# Side-chain swaps in a minibinder against an archaeal thioesterase domain

The target is a thioesterase domain-containing protein from Archaea.

Target sequence: MPLKFSIELPVQFRDIDVMGHVNNATYLQYMETARVELARSLGQVTRGFHAGFIVASARCEFKKPIRDERRITVSVWVSRIGDSSWDLDYSIRGPRKAEYAIGRTTQVAYDYRTRSAVRISGKLKRELAKHVGPPLKFRETG

Starting binder sequence: GSLFFKILMVPEIFAEAAFGMPVPSQIIVDKNTAEVKIYPHDPKYKKRAEELAKELTEKLRKVN

The predicted pose of the binder on its target:
């Protein structure tokens, strides 16, 4: 029973800044790619940009810079399912399991035509439930 | 601006925060609380993070 969906991505030369590290903003692109690929794998595709979702919250803990990796692995899973929203948790690791970052995004089902949040369909809820896993624990801040 | 622009601002503000922090950090952008929070692992960057978070919080609130 797979709890996590994972993809392997190359580290592109253009992702590396003048300090020799992958730019922190590039991690968001890695997470976005994993989210898109998870959505494709579910077979539940919300058509077009007009009946999709919006990102209401983003959280990331950048633990250490990526310097010498040619490839990284992004794991993504569902950590919470609400009425109109769901959380995705992410882990970005190297081939030797070094964890570079963890993240969480909250998506809200959204109808762009009516410009409003909508309830998650029963079909989408069932598909998301197949990928539910434990919520990540982020570093405490206070 | 367009509705599309409003919907995308959380990822864009997050990217600005991530680009603006040269050290390992935790970054939170939340449209519901209308706050940007930045917690650097290195306390030497605490003031820089607070200033950036304040600036980006103001930007986030203008989008809401």

Every structure and outcome here comes from a computer prediction of the interface, and none has been measured in a lab.

Round 1. Is Y39->R worth making in the starting binder, our first baseline? Prediction: probably not; binding is expected to fall sharply. Y39, on the binder's second strand, rests against the target's T141. With arginine there, the binder cannot be placed on the target with confidence. A flexible, charged chain may be a poor substitute for the aromatic ring, and tyrosine stays.

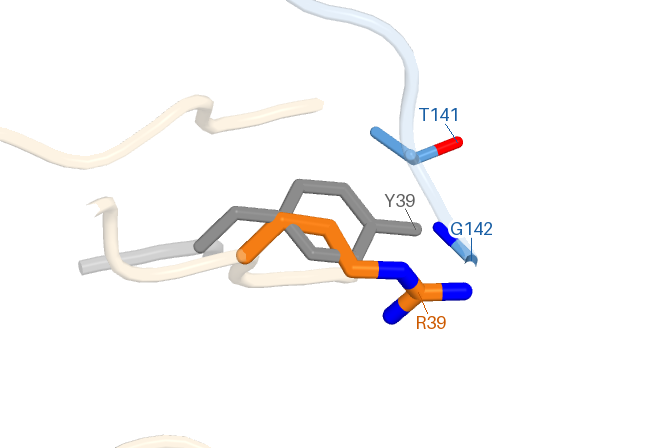
Y39->R near target T141 and G142, with the old side chain in gray, the new one in orange and target residues in blue. The close-ups each come from a single predicted structure, whose polar contacts are dashed; only those that persist from model to model count as bonds in the text.

Round 2. Does binding rise after I27->D? Prediction: no, it falls steeply. Binder I27, on the first strand, pairs its backbone with target C60 and lays its side chain against target F62. The aspartate variant has no reliable docked position, plausibly because burying a charge beside that ring is costly. The swap is dropped.

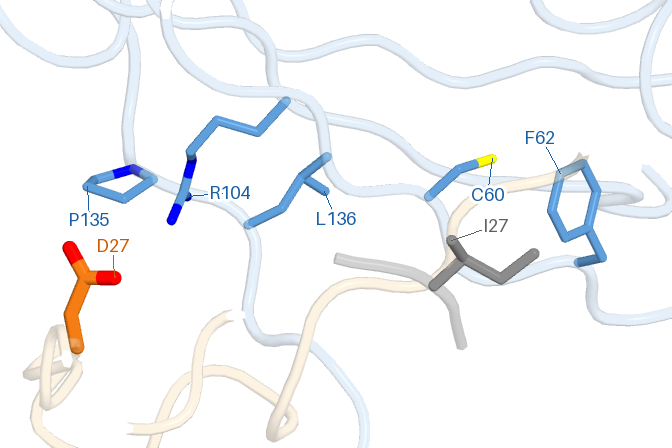
I27->D, laid onto the earlier design's pose, with target C60, F62, R104, P135 and L136.

Round 3. Which direction does binding move with P22->N? Prediction: upward, by a lot. The proline, in the loop after the binder's helix, has no lasting contact with the target. Asparagine hydrogen-bonds to target D17 and the backbone of N24, and sits against N23. Elsewhere, binder A18 picks up target A25, while binder H41 loses its hydrogen bond to target R139. The likely benefit is that an amide gives this polar target loop partners that proline cannot. This variant becomes the baseline.

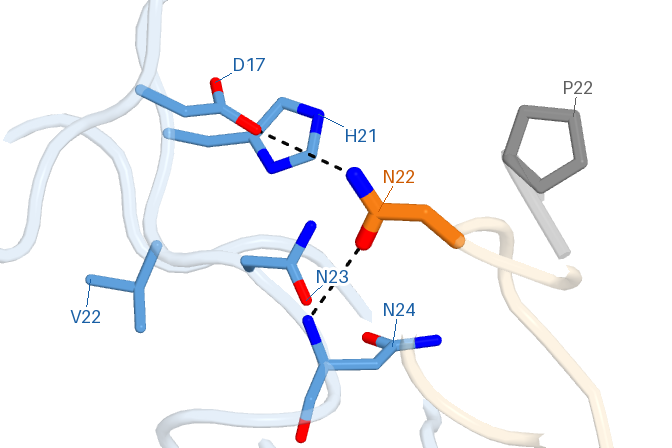
P22->N with target D17, H21, V22, N23 and N24.

Round 4. True or false: the F14->M variant and the baseline bind about equally? Prediction: false; the variant binds better. From the binder's helix, F14 reaches target L28, A58, R59, C60 and F62. Methionine keeps all of these except F62, so the contacts alone don't explain the gain. Its flexible, nonpolar chain may settle into the site more comfortably than a rigid ring. M14 is carried forward.

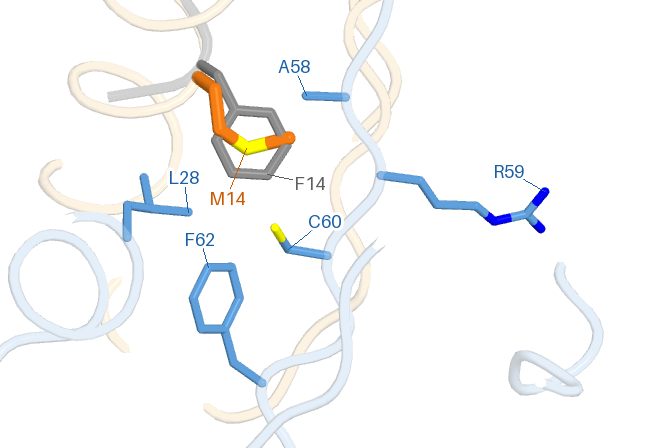
F14->M with target L28, A58, R59, C60 and F62.

Round 5. Would H41->F make a stronger or weaker binder? Prediction: neither; it is comparable to the baseline. In the loop after the binder's second strand, histidine leans on target R139. Phenylalanine also touches target E61 and K63, and binder Q26 gains a hydrogen bond to that glutamate. These neighbors are all charged, so a greasy ring may earn little among them. H41 stays.

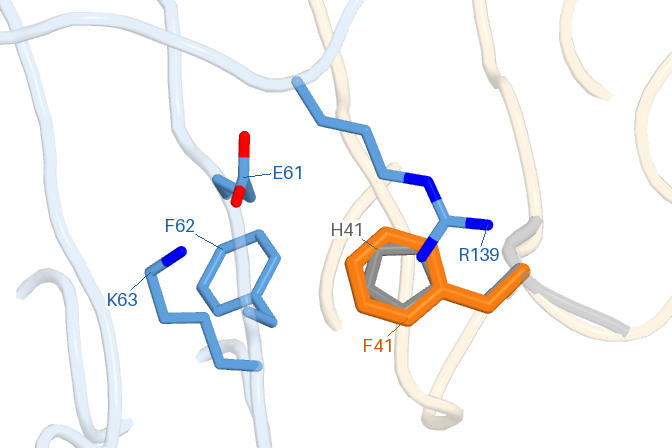
H41->F with target E61, F62, K63 and R139.

Round 6. What would you expect from I27->M? Prediction: much weaker binding. Methionine preserves this strand position's backbone bond to target C60 and its contact with F62, and extends to L28 and A58. Meanwhile, binder F19 loses touch with target N23. Binder M14 already lies against target L28 and A58, so the longer chain may crowd it. Like aspartate, methionine also lacks the branching near the backbone that suits isoleucine to a strand. The baseline keeps I27.

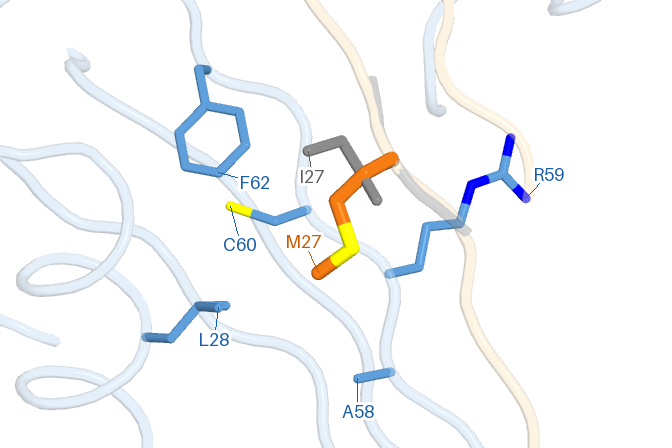
I27->M with target L28, A58, R59, C60 and F62.

Round 7. Is I7->L worth it? Prediction: not for binding; no real change is expected. Isoleucine, early in the binder's helix, touches target Y112, and leucine adds I54 and Y110. The two side chains are equal in size and similarly greasy, so the wider reach may bury little extra surface. The swap is not kept.

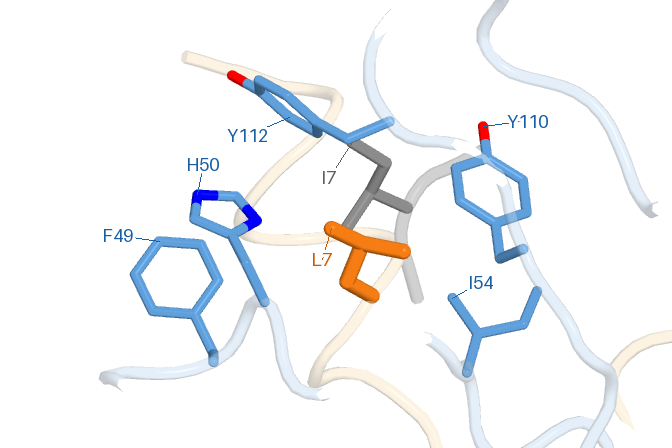
I7->L with target F49, H50, I54, Y110 and Y112.

Round 8. Does A18->M raise binding? Prediction: no, it lowers it. Near the end of the binder's helix, alanine fits against target N24, A25 and F62. Methionine trades F62 for L28 and C60. Binder F19 also comes away from target N23, though binder Q26 gains packing against target R59. The extra bulk may disturb how the helix sits beside the target loop, and alanine stays.

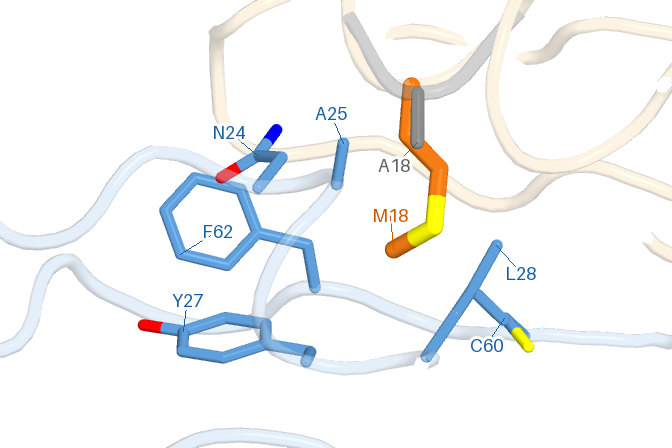
A18->M with target N24, A25, Y27, L28, C60 and F62.

Round 9. Which way does Y39->N move binding? Prediction: far downward. Once asparagine replaces the binder ring that meets target T141, the complex has no dependable modelled arrangement. A small polar residue thus fares like the long, charged arginine. The ring may also support the binder's own sheet, since its modest target contact hardly explains such a drop. Y39 remains.

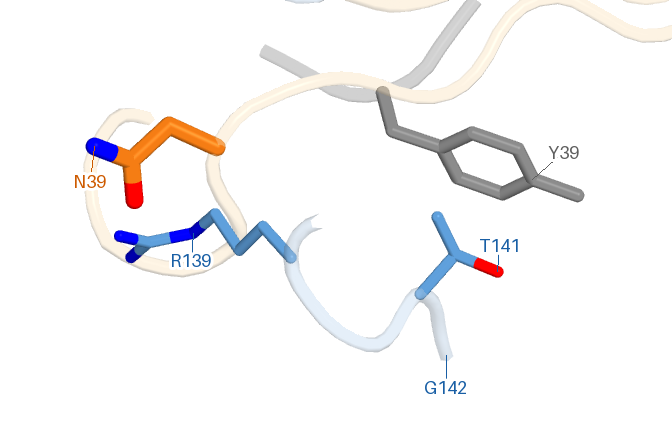
Y39->N, laid onto the earlier design's pose, with target R139, T141 and G142.

Round 10. True or false: F19->Y leaves binding about where the baseline has it? Prediction: true. At the end of the binder's helix, either ring rests on target N23. The added hydroxyl finds no new partner on the target, which probably explains why it matters so little. F19 is retained.

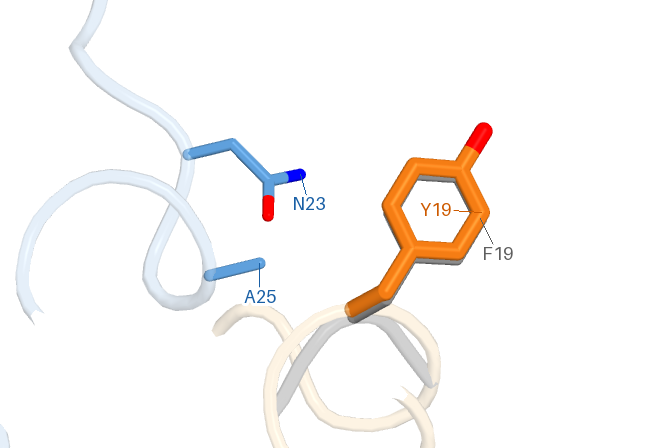
F19->Y with target N23 and A25.

Round 11. Is the binder stronger or weaker with V23->N + S25->F? Prediction: much weaker. Binder loop residue V23 has a backbone hydrogen bond to target N24, whereas asparagine holds no consistent contact. On the binder's first strand, F25 keeps serine's backbone bond to target F62 and adds packing against it. Binder H41 gains a hydrogen bond and packing with target E61, but binder V10, P11 and M14 lose target A56, V55 and R59, respectively. That pattern suggests a shifted helix, although neither swap can be blamed alone. Both are dropped.

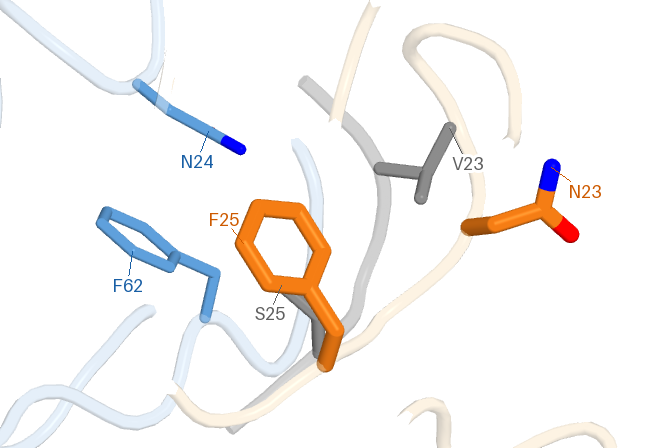
V23->N + S25->F with target N24 and F62.

Round 12. What should we expect from I28->T + N32->L? Prediction: roughly unchanged binding. Threonine lies against target R59 as the binder's isoleucine does, and shares its strand-friendly branching. Binder loop position 32 only grazes target A56 with either residue. Binder Q26 and H41 gain hydrogen bonds to target E61, and Q26 reaches target T141, with no evident net benefit. Neither swap is adopted.

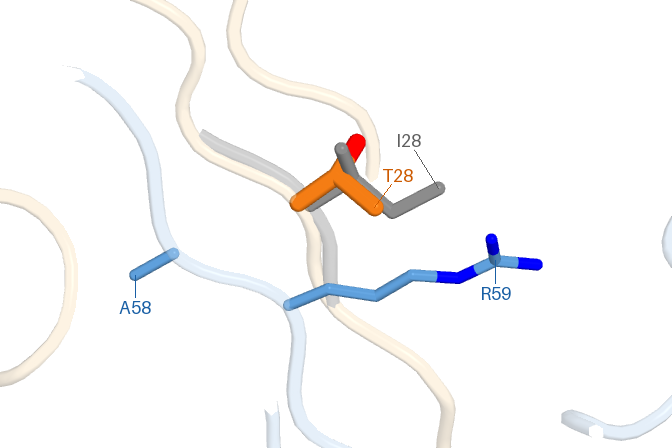
I28->T with target A58 and R59.

Round 13. Is A18->L + I28->D worth making? Prediction: probably not; a large loss of binding is expected. On the binder's strand, aspartate forms a salt bridge with target R59, and on its helix, leucine adds target L28 to alanine's contacts. However, binder M21 loses its backbone bond to target N24, and binder N22 lets go of target D17 and N23. Bulk at position 18 may lever the loop away, but the pair doesn't isolate that effect. The baseline stands.

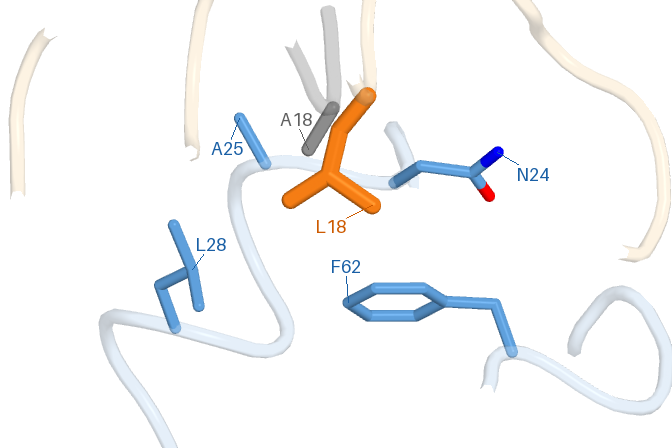
A18->L with target N24, A25, L28 and F62.

Round 14. Does binding go up with A18->V? Prediction: no, it goes down. Valine keeps alanine's contacts and also reaches target L28. Binder F19 and N22 both lose target N23, and the backbone bond from binder M21 to target N24 disappears. Even a modest increase in size seems to cost the neighboring contacts, and valine is also less at home in a helix. A18 stays.

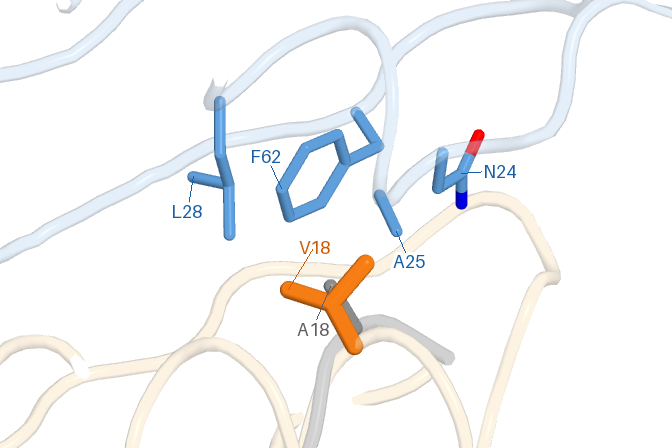
A18->V with target N24, A25, L28 and F62.

Round 15. Where does binding move with I7->M + K31->A? Prediction: upward. Binder position 7 shifts from target Y112 to I54, A56 and Y110, while its helix neighbor F4 gains target I54, Y110 and Y112. Binder V10 and P11 give up target V55. In the loop after the binder's first strand, A31 keeps the backbone bond to target A56 but loses lysine's packing there. Better coverage of the hydrophobic patch is a plausible cause, though neither swap is tested alone. Both join the baseline.

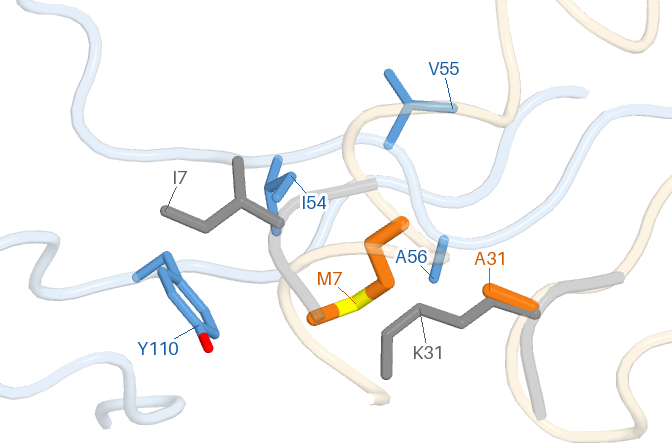
I7->M + K31->A, with the old binder laid onto the new pose, beside target I54, V55, A56 and Y110.

Round 16. True or false: the A18->Y variant binds about as well as the baseline? Prediction: false; it binds worse. Tyrosine keeps target N24 and F62 and exchanges A25 for L28. Binder F19 and Q26 gain packing on target A25 and R59, respectively. But binder M21 and N22 lose their hydrogen bonds to target N24, and N22 slips off target N23. Again, a larger residue here appears to unseat the nearby contacts, and the swap is dropped.

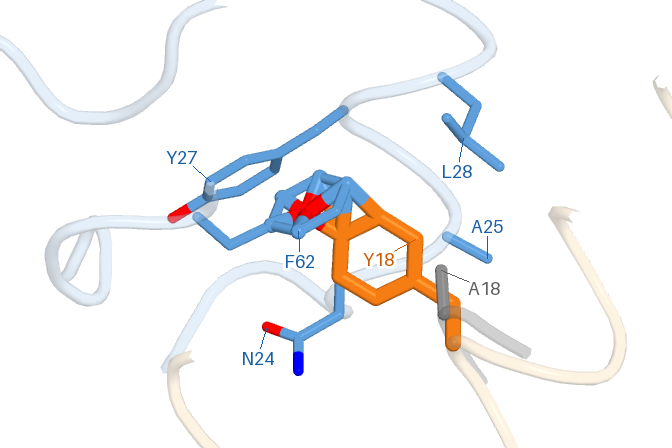
A18->Y with target N24, A25, Y27, L28 and F62.

Round 17. Would you call the S25->V variant stronger or weaker? Prediction: neither; binding is much as before. Valine keeps the binder strand's backbone bond to target F62 and adds side-chain contact with it, while binder H41 gains a hydrogen bond to target E61. The backbone pairing, which both residues supply, may be what counts most here. S25 remains.

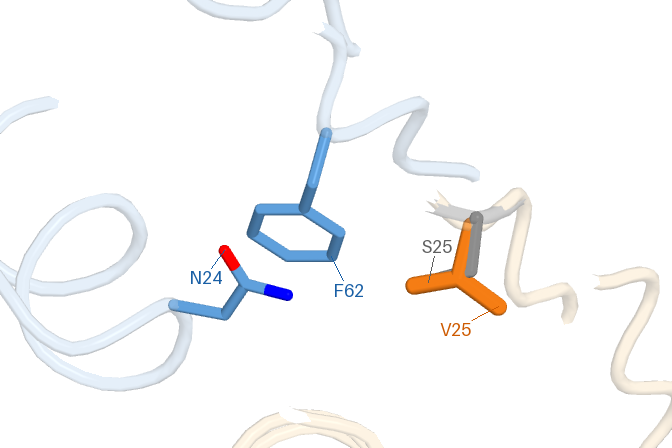
S25->V with target N24 and F62.

Round 18. What would you expect if Y39->F were applied? Prediction: about the same binding. On the binder's second strand, phenylalanine meets target T141 just as tyrosine does. Set beside the arginine and asparagine results, this suggests that the ring matters and the hydroxyl is dispensable. The baseline keeps tyrosine.

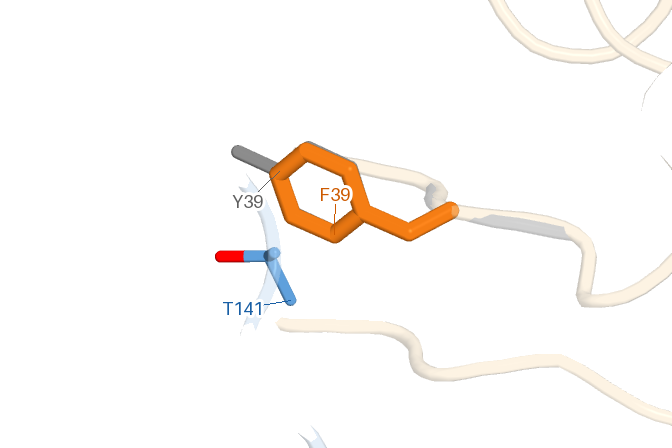
Y39->F with target T141.

The best design overall carries I7->M + F14->M + P22->N + K31->A. It is predicted to bind far better than the start, and its interface is modelled with confidence.

Final binder sequence: GSLFFKMLMVPEIMAEAAFGMNVPSQIIVDANTAEVKIYPHDPKYKKRAEELAKELTEKLRKVN

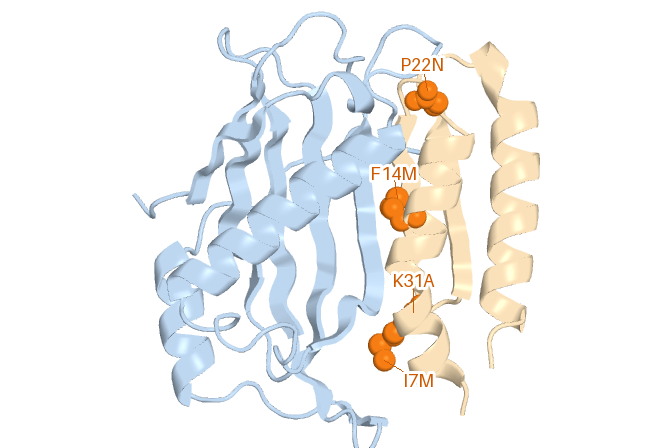
The whole final complex, with the target in pale blue, the binder in pale orange and the side chains that differ from the start as orange spheres.

So what does this target want? The predictions favor a binder that pairs with its exposed strand: binder S25, I27, V29 and A31 make backbone hydrogen bonds to target F62, C60, A58 and A56. Alongside, they favor a helix with a nonpolar face. Flexible M14 lies against target L28 and A58 through C60, while binder F4 and M7 cover the patch around target I54 and Y110, though M7 is favored only as tested, together with A31. The target's polar stretch at D17, N23 and N24 is well served by asparagine at binder position 22, and binder position 39 calls for an aromatic ring, either tyrosine or phenylalanine.

On the binder, the predictions argue against anything larger than alanine at 18, aspartate or methionine in place of I27, arginine or asparagine at 39, and the combination V23->N + S25->F. They are indifferent to the extra packing from L7, V25 or F41. Above all, they disfavor adding contacts at the expense of the binder's hold on target N23 and N24.